Interviewer: This site on a rhodanese domain-containing protein from Pseudomonadota mixes greasy and aromatic side chains with charged ones. A binder has to cover the former without leaving the latter cut off from both water and partners.

The target sequence is: MNPVDNAAPAAKTENLEISLASATELCRLGLGTMIDIRQSFEIEMKGAIPGTVHIPLSEVKLLLGHALTEDEQDVLDAGKPSDIDVREFFTTINRLHHAHDNILLCICNSGRRSLYAAQLLRSLGYAKALSVAGGFQAWKKQQQALQNA

The starting minibinder, 92 residues long, is: SEEEAEKARQEQETLFLKQLMDVMVDYLLENKAKGKEEEKKAMEMVKKPLAQLKEQAKNLPQDMKDLIKELEEILEKPELDEKKLEDLLAKQ

Here is the predicted structure of the unmutated complex.
Amino acid sequence: MNPVDNAAPAAKTENLEISLASATELCRLGLGTMIDIRQSFEIEMKGAIPGTVHIPLSEVKLLLGHALTEDEQDVLDAGKPSDIDVREFFTTINRLHHAHDNILLCICNSGRRSLYAAQLLRSLGYAKALSVAGGFQAWKKQQQALQNA
Amino acid sequence: SEEEAEKARQEQETLFLKQLMDVMVDYLLENKAKGKEEEKKAMEMVKKPLAQLKEQAKNLPQDMKDLIKELEEILEKPELDEKKLEDLLAKQ
């Protein structure tokens, strides 16, 4: 087997993905926090995942590259169009960051957006951020299988 | 360059909006399969999120705007055209 036949760009998927089962276990052990990055309408349409912290990707993108600074806090306090959501994101992420060794586990619908979100969080200093492979679709299939067993 | 960085940002944003459209299309297909009442509720449920996507796409390439227009046209009919929805997913 050679690197070309494994096909995915190494930078995109290497070290960033975790299985749903492993992510769930990390959360059960108090070592990880699952972050649902779906938009609110997706949750209204498809349902929530119990035990997740909801931080839509649009808020993550708004904060791209930002560590909390005095100047950034002043911008948020000036009442920009998404200032409440951005403030809650900063507060939530800073609270999670202070939990030493906490692993941020991003989940979206299919696992594609959460790869990007994990990469963004790593660029902000959350070095253990990961993406849950298969996303909500995998979670829903697992729940259906448990109900039918 | 700065122009290449801006194109990359627009490309990424277009990709994310297409993924959000996929969620809406999947939701419509799921509810069409459940029955007429569920279909009509799903069509109403999608209108507000689609309008929000349209606003976000104002400064994006035409292909994203065209996809949004196609979904809007599908929603204008009294019943969902399943084949058009499936074709829309295939364009992703």

How are edits to the binder judged?

Designer: Each round is compared with the reference, the best design so far. The structures and every effect on binding are computed predictions, not measurements.

Interviewer: The first edit is Glu30Asp. On the binder's first helix, Glu30 forms salt bridges with target Lys46 and Lys140. Is the edit likely to make the binder stickier?

Designer: No, likely far less sticky. The variant has no reliable placement on the target. Aspartate keeps the charge but is one carbon shorter, so it may not reach the lysines.

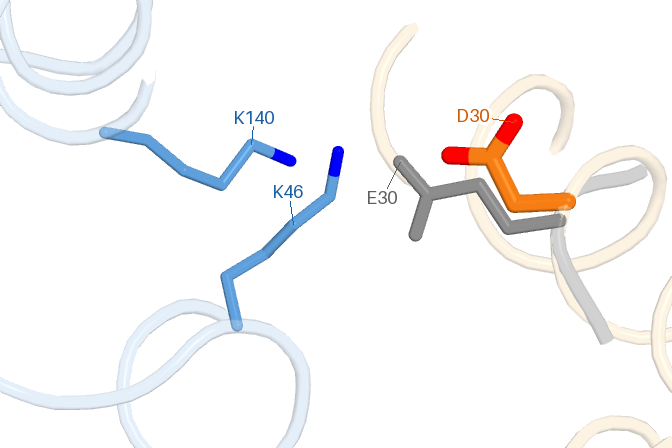
Glu30Asp is overlaid on the reference pose near target Lys46 and Lys140, with the old side chain gray, the new one orange and target residues blue. Each close-up shows one of several predicted models, with close polar atoms joined by dashes; a bond that most other predictions lack is treated as absent in the text.

Interviewer: On the same helix, Val23 rests against target Glu42 and Asn109, while Asp26 grazes target Lys46. Is binding preserved in Val23Ile/Asp26Pro?

Designer: No, predicted binding is greatly reduced, and the bound arrangement is uncertain. Proline within a helix removes a backbone hydrogen bond, and isoleucine adds bulk at a contact. Either could be responsible.

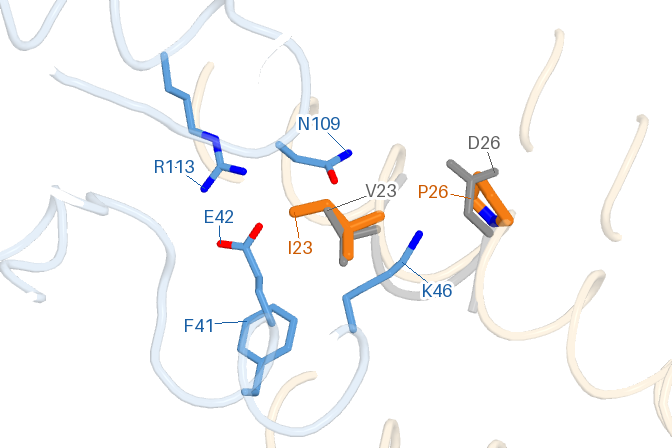
Val23Ile/Asp26Pro is overlaid on the reference pose near target Glu42, Lys46 and Asn109.

Interviewer: Val23Asp changes only that valine beside target Glu42 and Asn109. If built, would it beat the reference?

Designer: Probably not; it is predicted to fall far short, with no dependable pose. A carboxylate here would plausibly repel target Glu42 and be costly to strip of water.

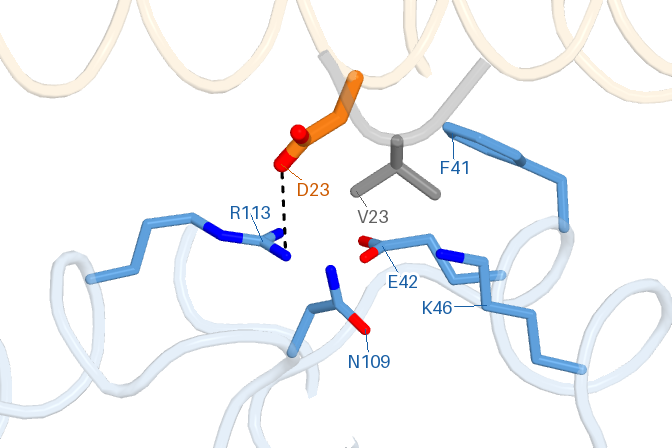
Val23Asp is shown with target Phe41, Glu42, Lys46, Asn109 and Arg113.

Interviewer: Earlier in the first helix, Glu13 brushes target Lys61, and Phe16 lies against target Leu57, Lys61, Arg113 and Tyr116. Is Glu13Ile/Phe16Asn likely to be stickier?

Designer: No, likely less sticky, and its contacts can't be read with confidence. Asparagine may be too short to span the patch the ring covers, though the two edits can't be separated.

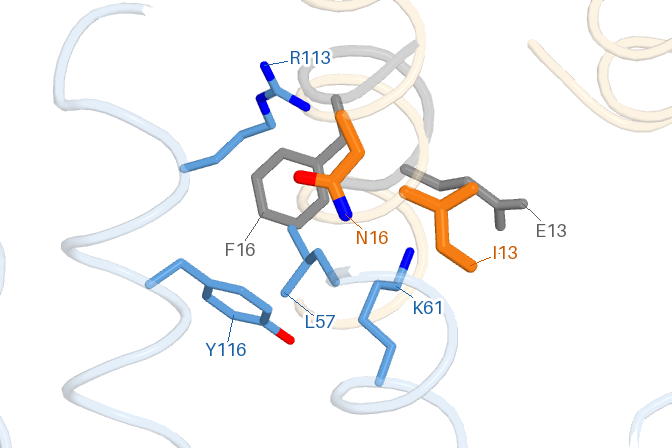
Glu13Ile/Phe16Asn is overlaid on the reference pose near target Leu57, Lys61, Arg113 and Tyr116.

Interviewer: On the binder's second helix, Pro49 meets target Phe41. Does binding survive Pro49Leu?

Designer: It is predicted to drop sharply, leaving no clear docking position. Proline's compact ring often sits well against an aromatic face. Leucine might crowd that spot or change the local shape of the helix.

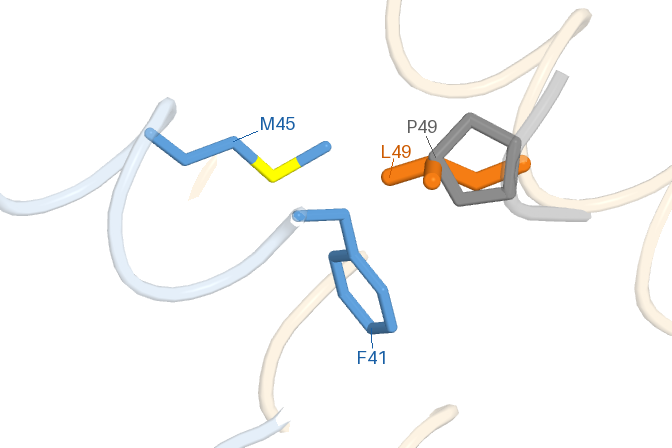
Pro49Leu is overlaid on the reference pose beside target Phe41 and Met45.

Interviewer: Back on the first helix, Gln19 lightly touches target Arg112 and Arg113, and Tyr27 leans on target Met45. Would Gln19Met/Tyr27Asn outdo the reference?

Designer: Probably not; it is expected to bind far more weakly, and its placement is unresolved. Losing the aromatic cover on target Met45 could explain that, as could losing a polar amide beside the arginines.

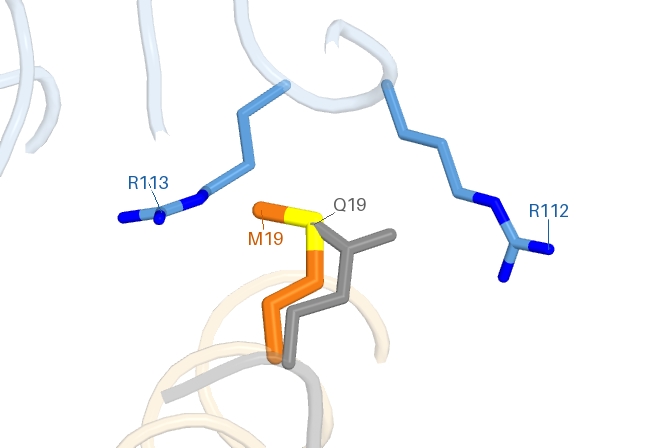
Gln19Met is overlaid on the reference pose near target Arg112 and Arg113.

Interviewer: Phe16Leu/Val23Tyr changes both the ring against the target's Leu57 and Tyr116 patch and the valine against target Glu42 and Asn109. Is a stickier binder likely?

Designer: No, a much less sticky one is predicted, without a trustworthy pose. Tyrosine may be too large for valine's space, and leucine covers less than phenylalanine. Neither effect is isolated.

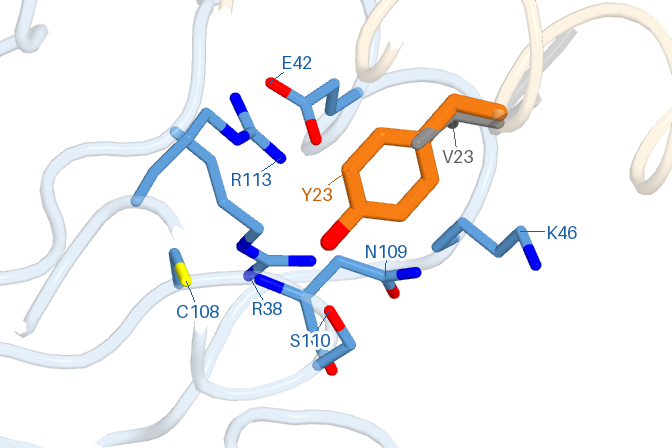
Val23Tyr is overlaid on the reference pose among target residues including Glu42, Lys46 and Asn109.

Interviewer: Phe16Thr alone replaces the ring touching target Leu57, Lys61, Arg113 and Tyr116. Is binding preserved?

Designer: No, computed binding falls steeply, and no convincing complex emerges. Threonine probably can't reach across that patch, and its branching next to the backbone is unfavorable in a helix.

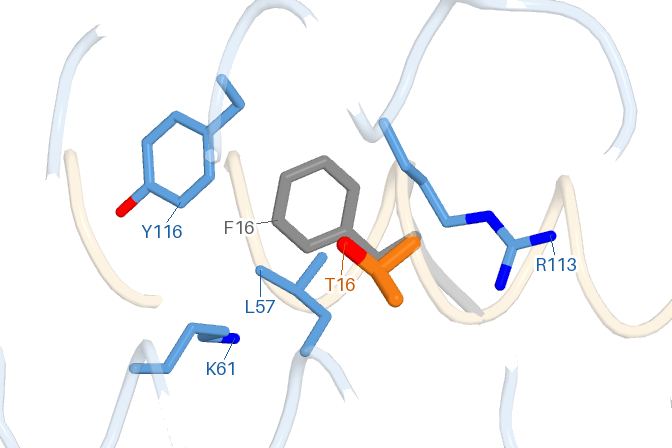
Phe16Thr is overlaid on the reference pose near target Leu57, Lys61, Arg113 and Tyr116.

Interviewer: Also on the first helix, Gln12 contacts target Tyr116, and Leu20 sits against target Gln39, Phe41 and Glu42. Assuming Gln12Met/Leu20Glu were built, would it beat the reference?

Designer: Most likely, yes. It is predicted to bind better and becomes the reference. Met12 still touches target Tyr116, while Glu20 keeps contact with target Gln39 and Phe41 but brings its charge close to target Glu42.

Those contacts don't explain a gain. However, binder Gln19 now hydrogen bonds to target Ser110 and settles against Arg113, so a subtle reseating may help. Neither edit can take the credit from this round alone.

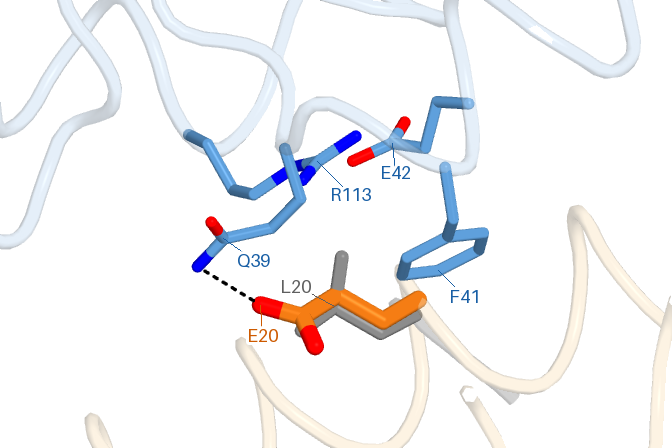
Leu20Glu is shown with target Gln39, Phe41, Glu42 and Arg113.

Interviewer: In this reference, Phe16 touches target Leu57, Arg113 and Tyr116. Is Phe16Glu likely to make the binder stickier?

Designer: Yes, likely stickier, and the edit is carried forward. Glu16 keeps those contacts and adds a salt bridge to target Lys61. Its methylene groups apparently supply packing while its tip pairs with the lysine. That suggests the position needs reach, which asparagine and threonine lack, more than an aromatic ring, although those edits belong to a different background.

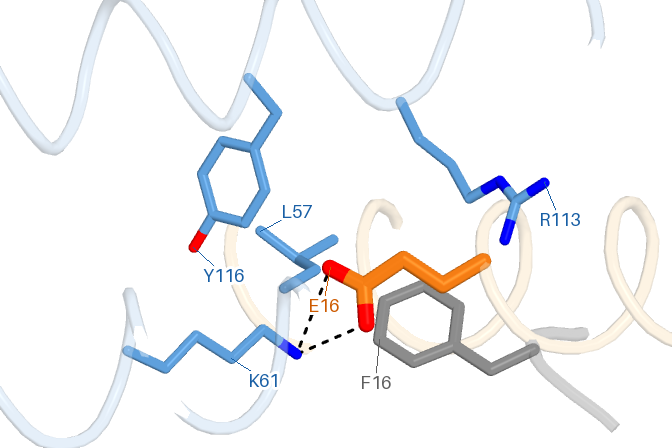
Phe16Glu is shown with target Leu57, Lys61, Arg113 and Tyr116.

Interviewer: Binder Val23 now nestles among target Glu42, Lys46 and Asn109, while Gln56, on the second helix, has no consistent target contact. Is binding preserved in Val23Ile/Gln56Ser?

Designer: No, it is predicted to be much weaker, with the pose in doubt. Both variants carrying Ile23 fare badly, which hints that even one extra carbon is too much. Each has a companion edit, though, so that remains an inference.

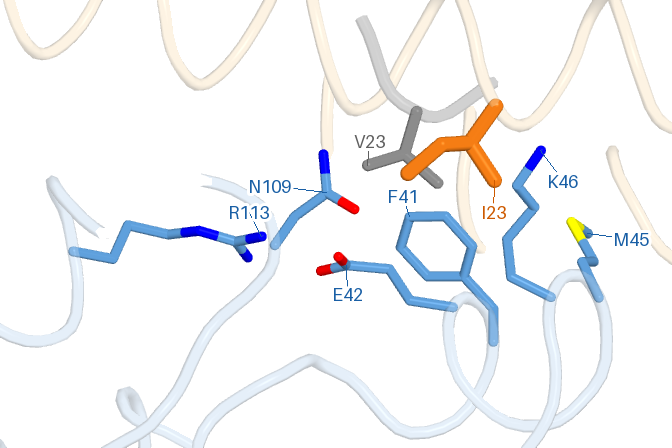
Val23Ile is shown among target residues including Glu42, Lys46 and Asn109.

Interviewer: Binder Glu16 pairs with target Lys61 and touches Leu57, Arg113 and Tyr116. Would a Glu16Asp variant bind better than the reference?

Designer: Probably not; it is expected to fall short. Asp16 retains only the contact with target Arg113, and the salt bridge is gone. Since the charge is unchanged, length is the likely difference.

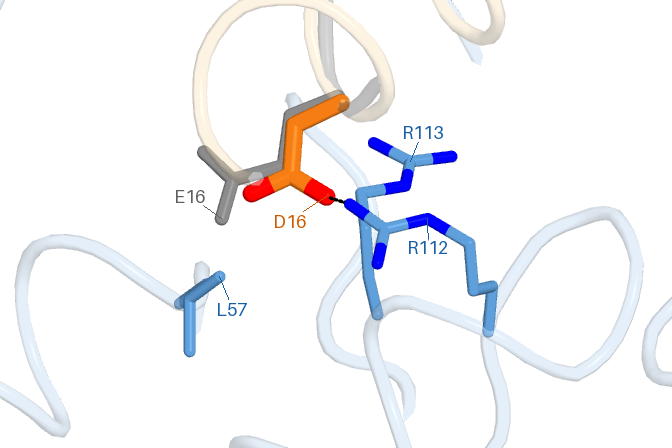
Glu16Asp is shown near target Leu57, Arg112 and Arg113, with the old binder laid onto the new pose.

Interviewer: Binder Met12 lies against target Tyr116, and Met12Gln restores the starting residue. Is that likely to be stickier?

Designer: Yes, likely stickier, and this becomes the reference. Gln12 also lies against target Tyr116, so the contacts don't reveal why; perhaps a polar side chain suits this end of the interface. The result also suggests that Leu20Glu accounts for the earlier paired gain, although it never appears as a lone edit.

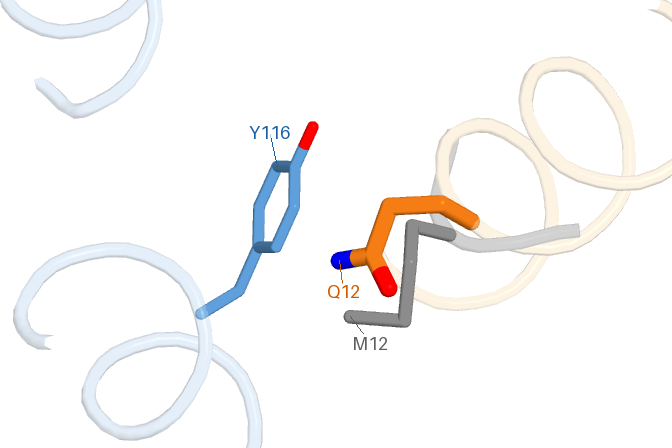
Met12Gln is shown beside target Tyr116.

Interviewer: Binder Glu30 currently forms a salt bridge with target Lys46. Does binding hold up with Glu30Met?

Designer: No, modelled binding is greatly reduced, and the binder can't be placed reliably. Methionine offers length without charge, whereas aspartate offers charge with less length. The position appears to need both.

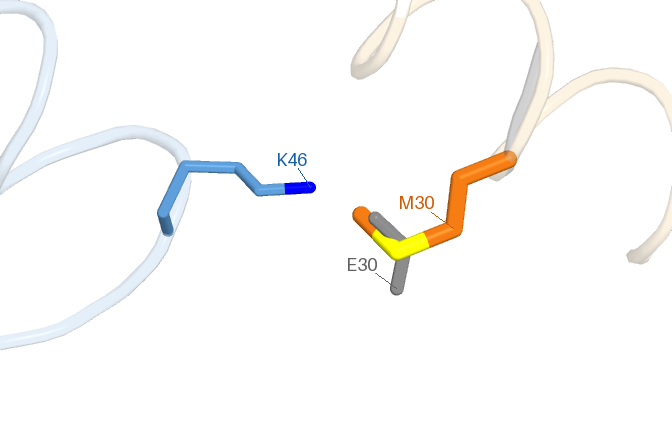
Glu30Met is overlaid on the reference pose beside target Lys46.

Interviewer: On the first helix, Leu15 skims target Arg112 and Arg113, and Val23 contacts target Glu42, Lys46 and Asn109. If built, would Leu15Gln/Val23Met beat the reference?

Designer: Probably not; the prediction puts it far behind. The binder sits differently, with Gln15 making no lasting contact and Met23 touching only target Glu42. The longer side chain may push the helix out of place, but Leu15Gln could contribute too.

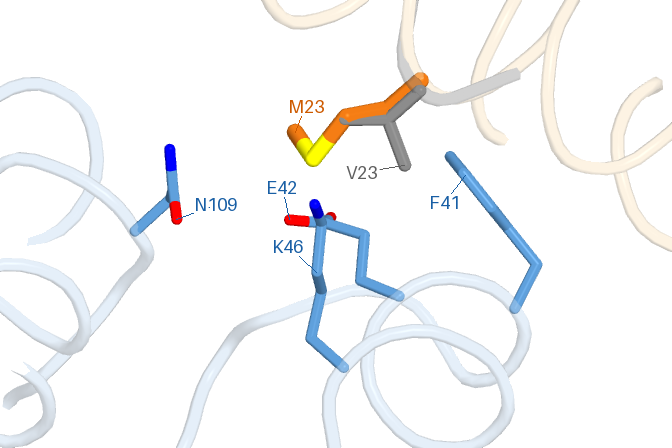
Val23Met is shown near target Phe41, Glu42, Lys46 and Asn109, with the old binder laid onto the new pose.

Interviewer: On the binder's second helix, Val46 rests on target Met45. Is Val46Thr likely to add stickiness?

Designer: No, binding is likely about unchanged, and the reference keeps valine. Thr46 still meets target Met45. The two side chains have nearly the same shape, which probably lets this contact tolerate a hydroxyl.

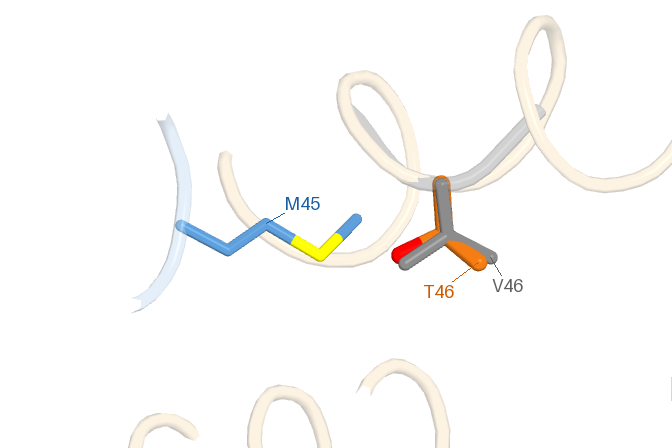
Val46Thr is shown beside target Met45, with the old binder laid onto the new pose.

Interviewer: Gln12Leu replaces the binder's glutamine against target Tyr116. Is binding preserved?

Designer: No, it is predicted to fall a long way. Leu12 still touches target Tyr116, but binder Gln19 loses its contact with target Arg112, so the effect may travel along the helix. Glutamine outranks both methionine and leucine here, consistent with a preference for polarity.

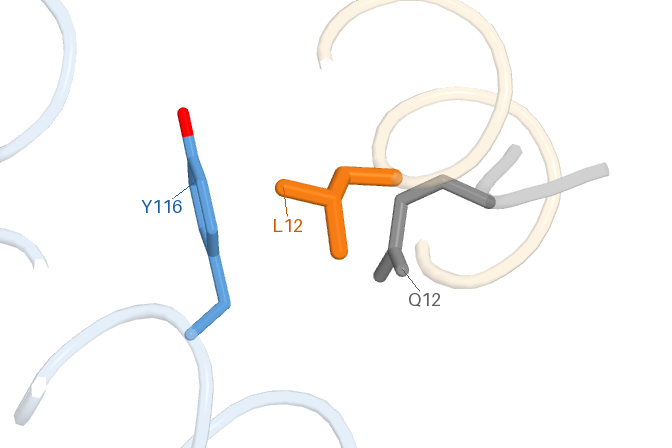
Gln12Leu is shown beside target Tyr116.

Interviewer: The binder's own Met45, on the second helix, makes only glancing contact with target Glu44 and Met45. Would Met45Tyr beat the reference?

Designer: Probably not; it is expected to fall far short, with no well-defined pose. Such light contacts don't explain so large a loss. A rigid ring might crowd the target or disturb packing between the binder's helices.

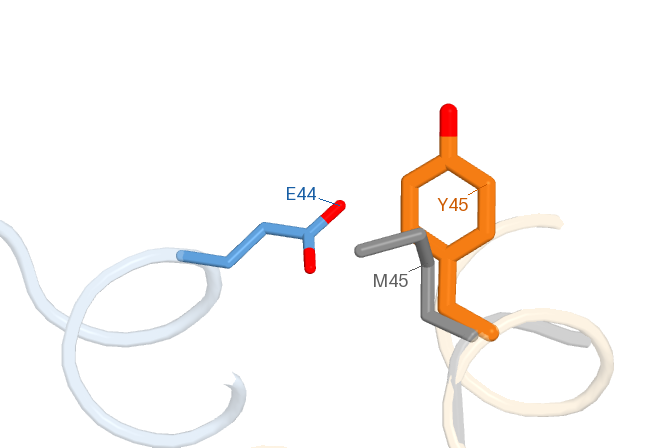
Met45Tyr is overlaid on the reference pose beside target Glu44.

Interviewer: Which design comes out best overall?

Designer: The one carrying Phe16Glu/Leu20Glu, with glutamine back at position 12. It is predicted to bind far better than the start, and its interface is modelled with confidence.

Its sequence is: SEEEAEKARQEQETLELKQEMDVMVDYLLENKAKGKEEEKKAMEMVKKPLAQLKEQAKNLPQDMKDLIKELEEILEKPELDEKKLEDLLAKQ

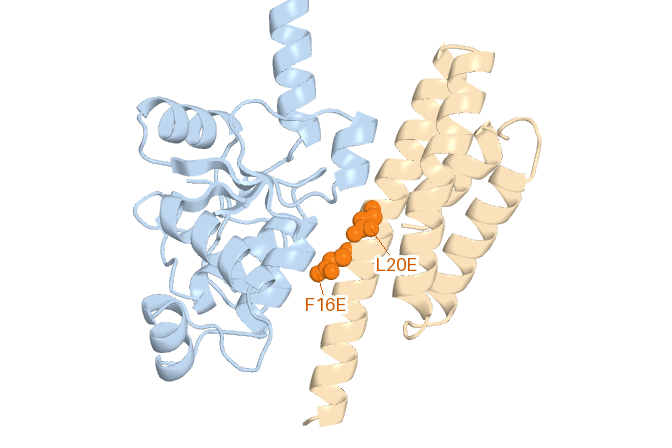
The whole final complex shows the target in pale blue and the binder in pale orange, with the Phe16Glu/Leu20Glu side chains as orange spheres.

Interviewer: So what does this target want from a binder?

Designer: The predictions favor a first helix with long acidic side chains at positions 16 and 30, reaching target Lys61 and Lys46 respectively. Glu16 also lies against target Leu57 and Arg113. Between them, compact Val23 fits among target Glu42, Lys46 and Asn109. Every variant replacing it does far worse, although only aspartate appears alone.

Polar residues are favored nearby: Gln12 against target Tyr116, and Gln19 hydrogen bonding to target Ser110 beside Arg112 and Arg113. Glu20 meets target Gln39 and Phe41 despite the neighboring negative charge, though its benefit is only inferred.

Nonpolar packing completes the interface, with binder Met24 and Pro49 on target Phe41, and binder Tyr27 and Val46 on target Met45. Threonine is tolerated at position 46.

The predictions disfavor shortening the glutamates at 16 or 30, removing the charge at 30, a greasy residue at 12, an acid or probably extra bulk at 23, tyrosine at 45 and leucine at 49. Overall, they favor matching each side chain's length, shape and charge to its neighbors over simply adding hydrophobic surface.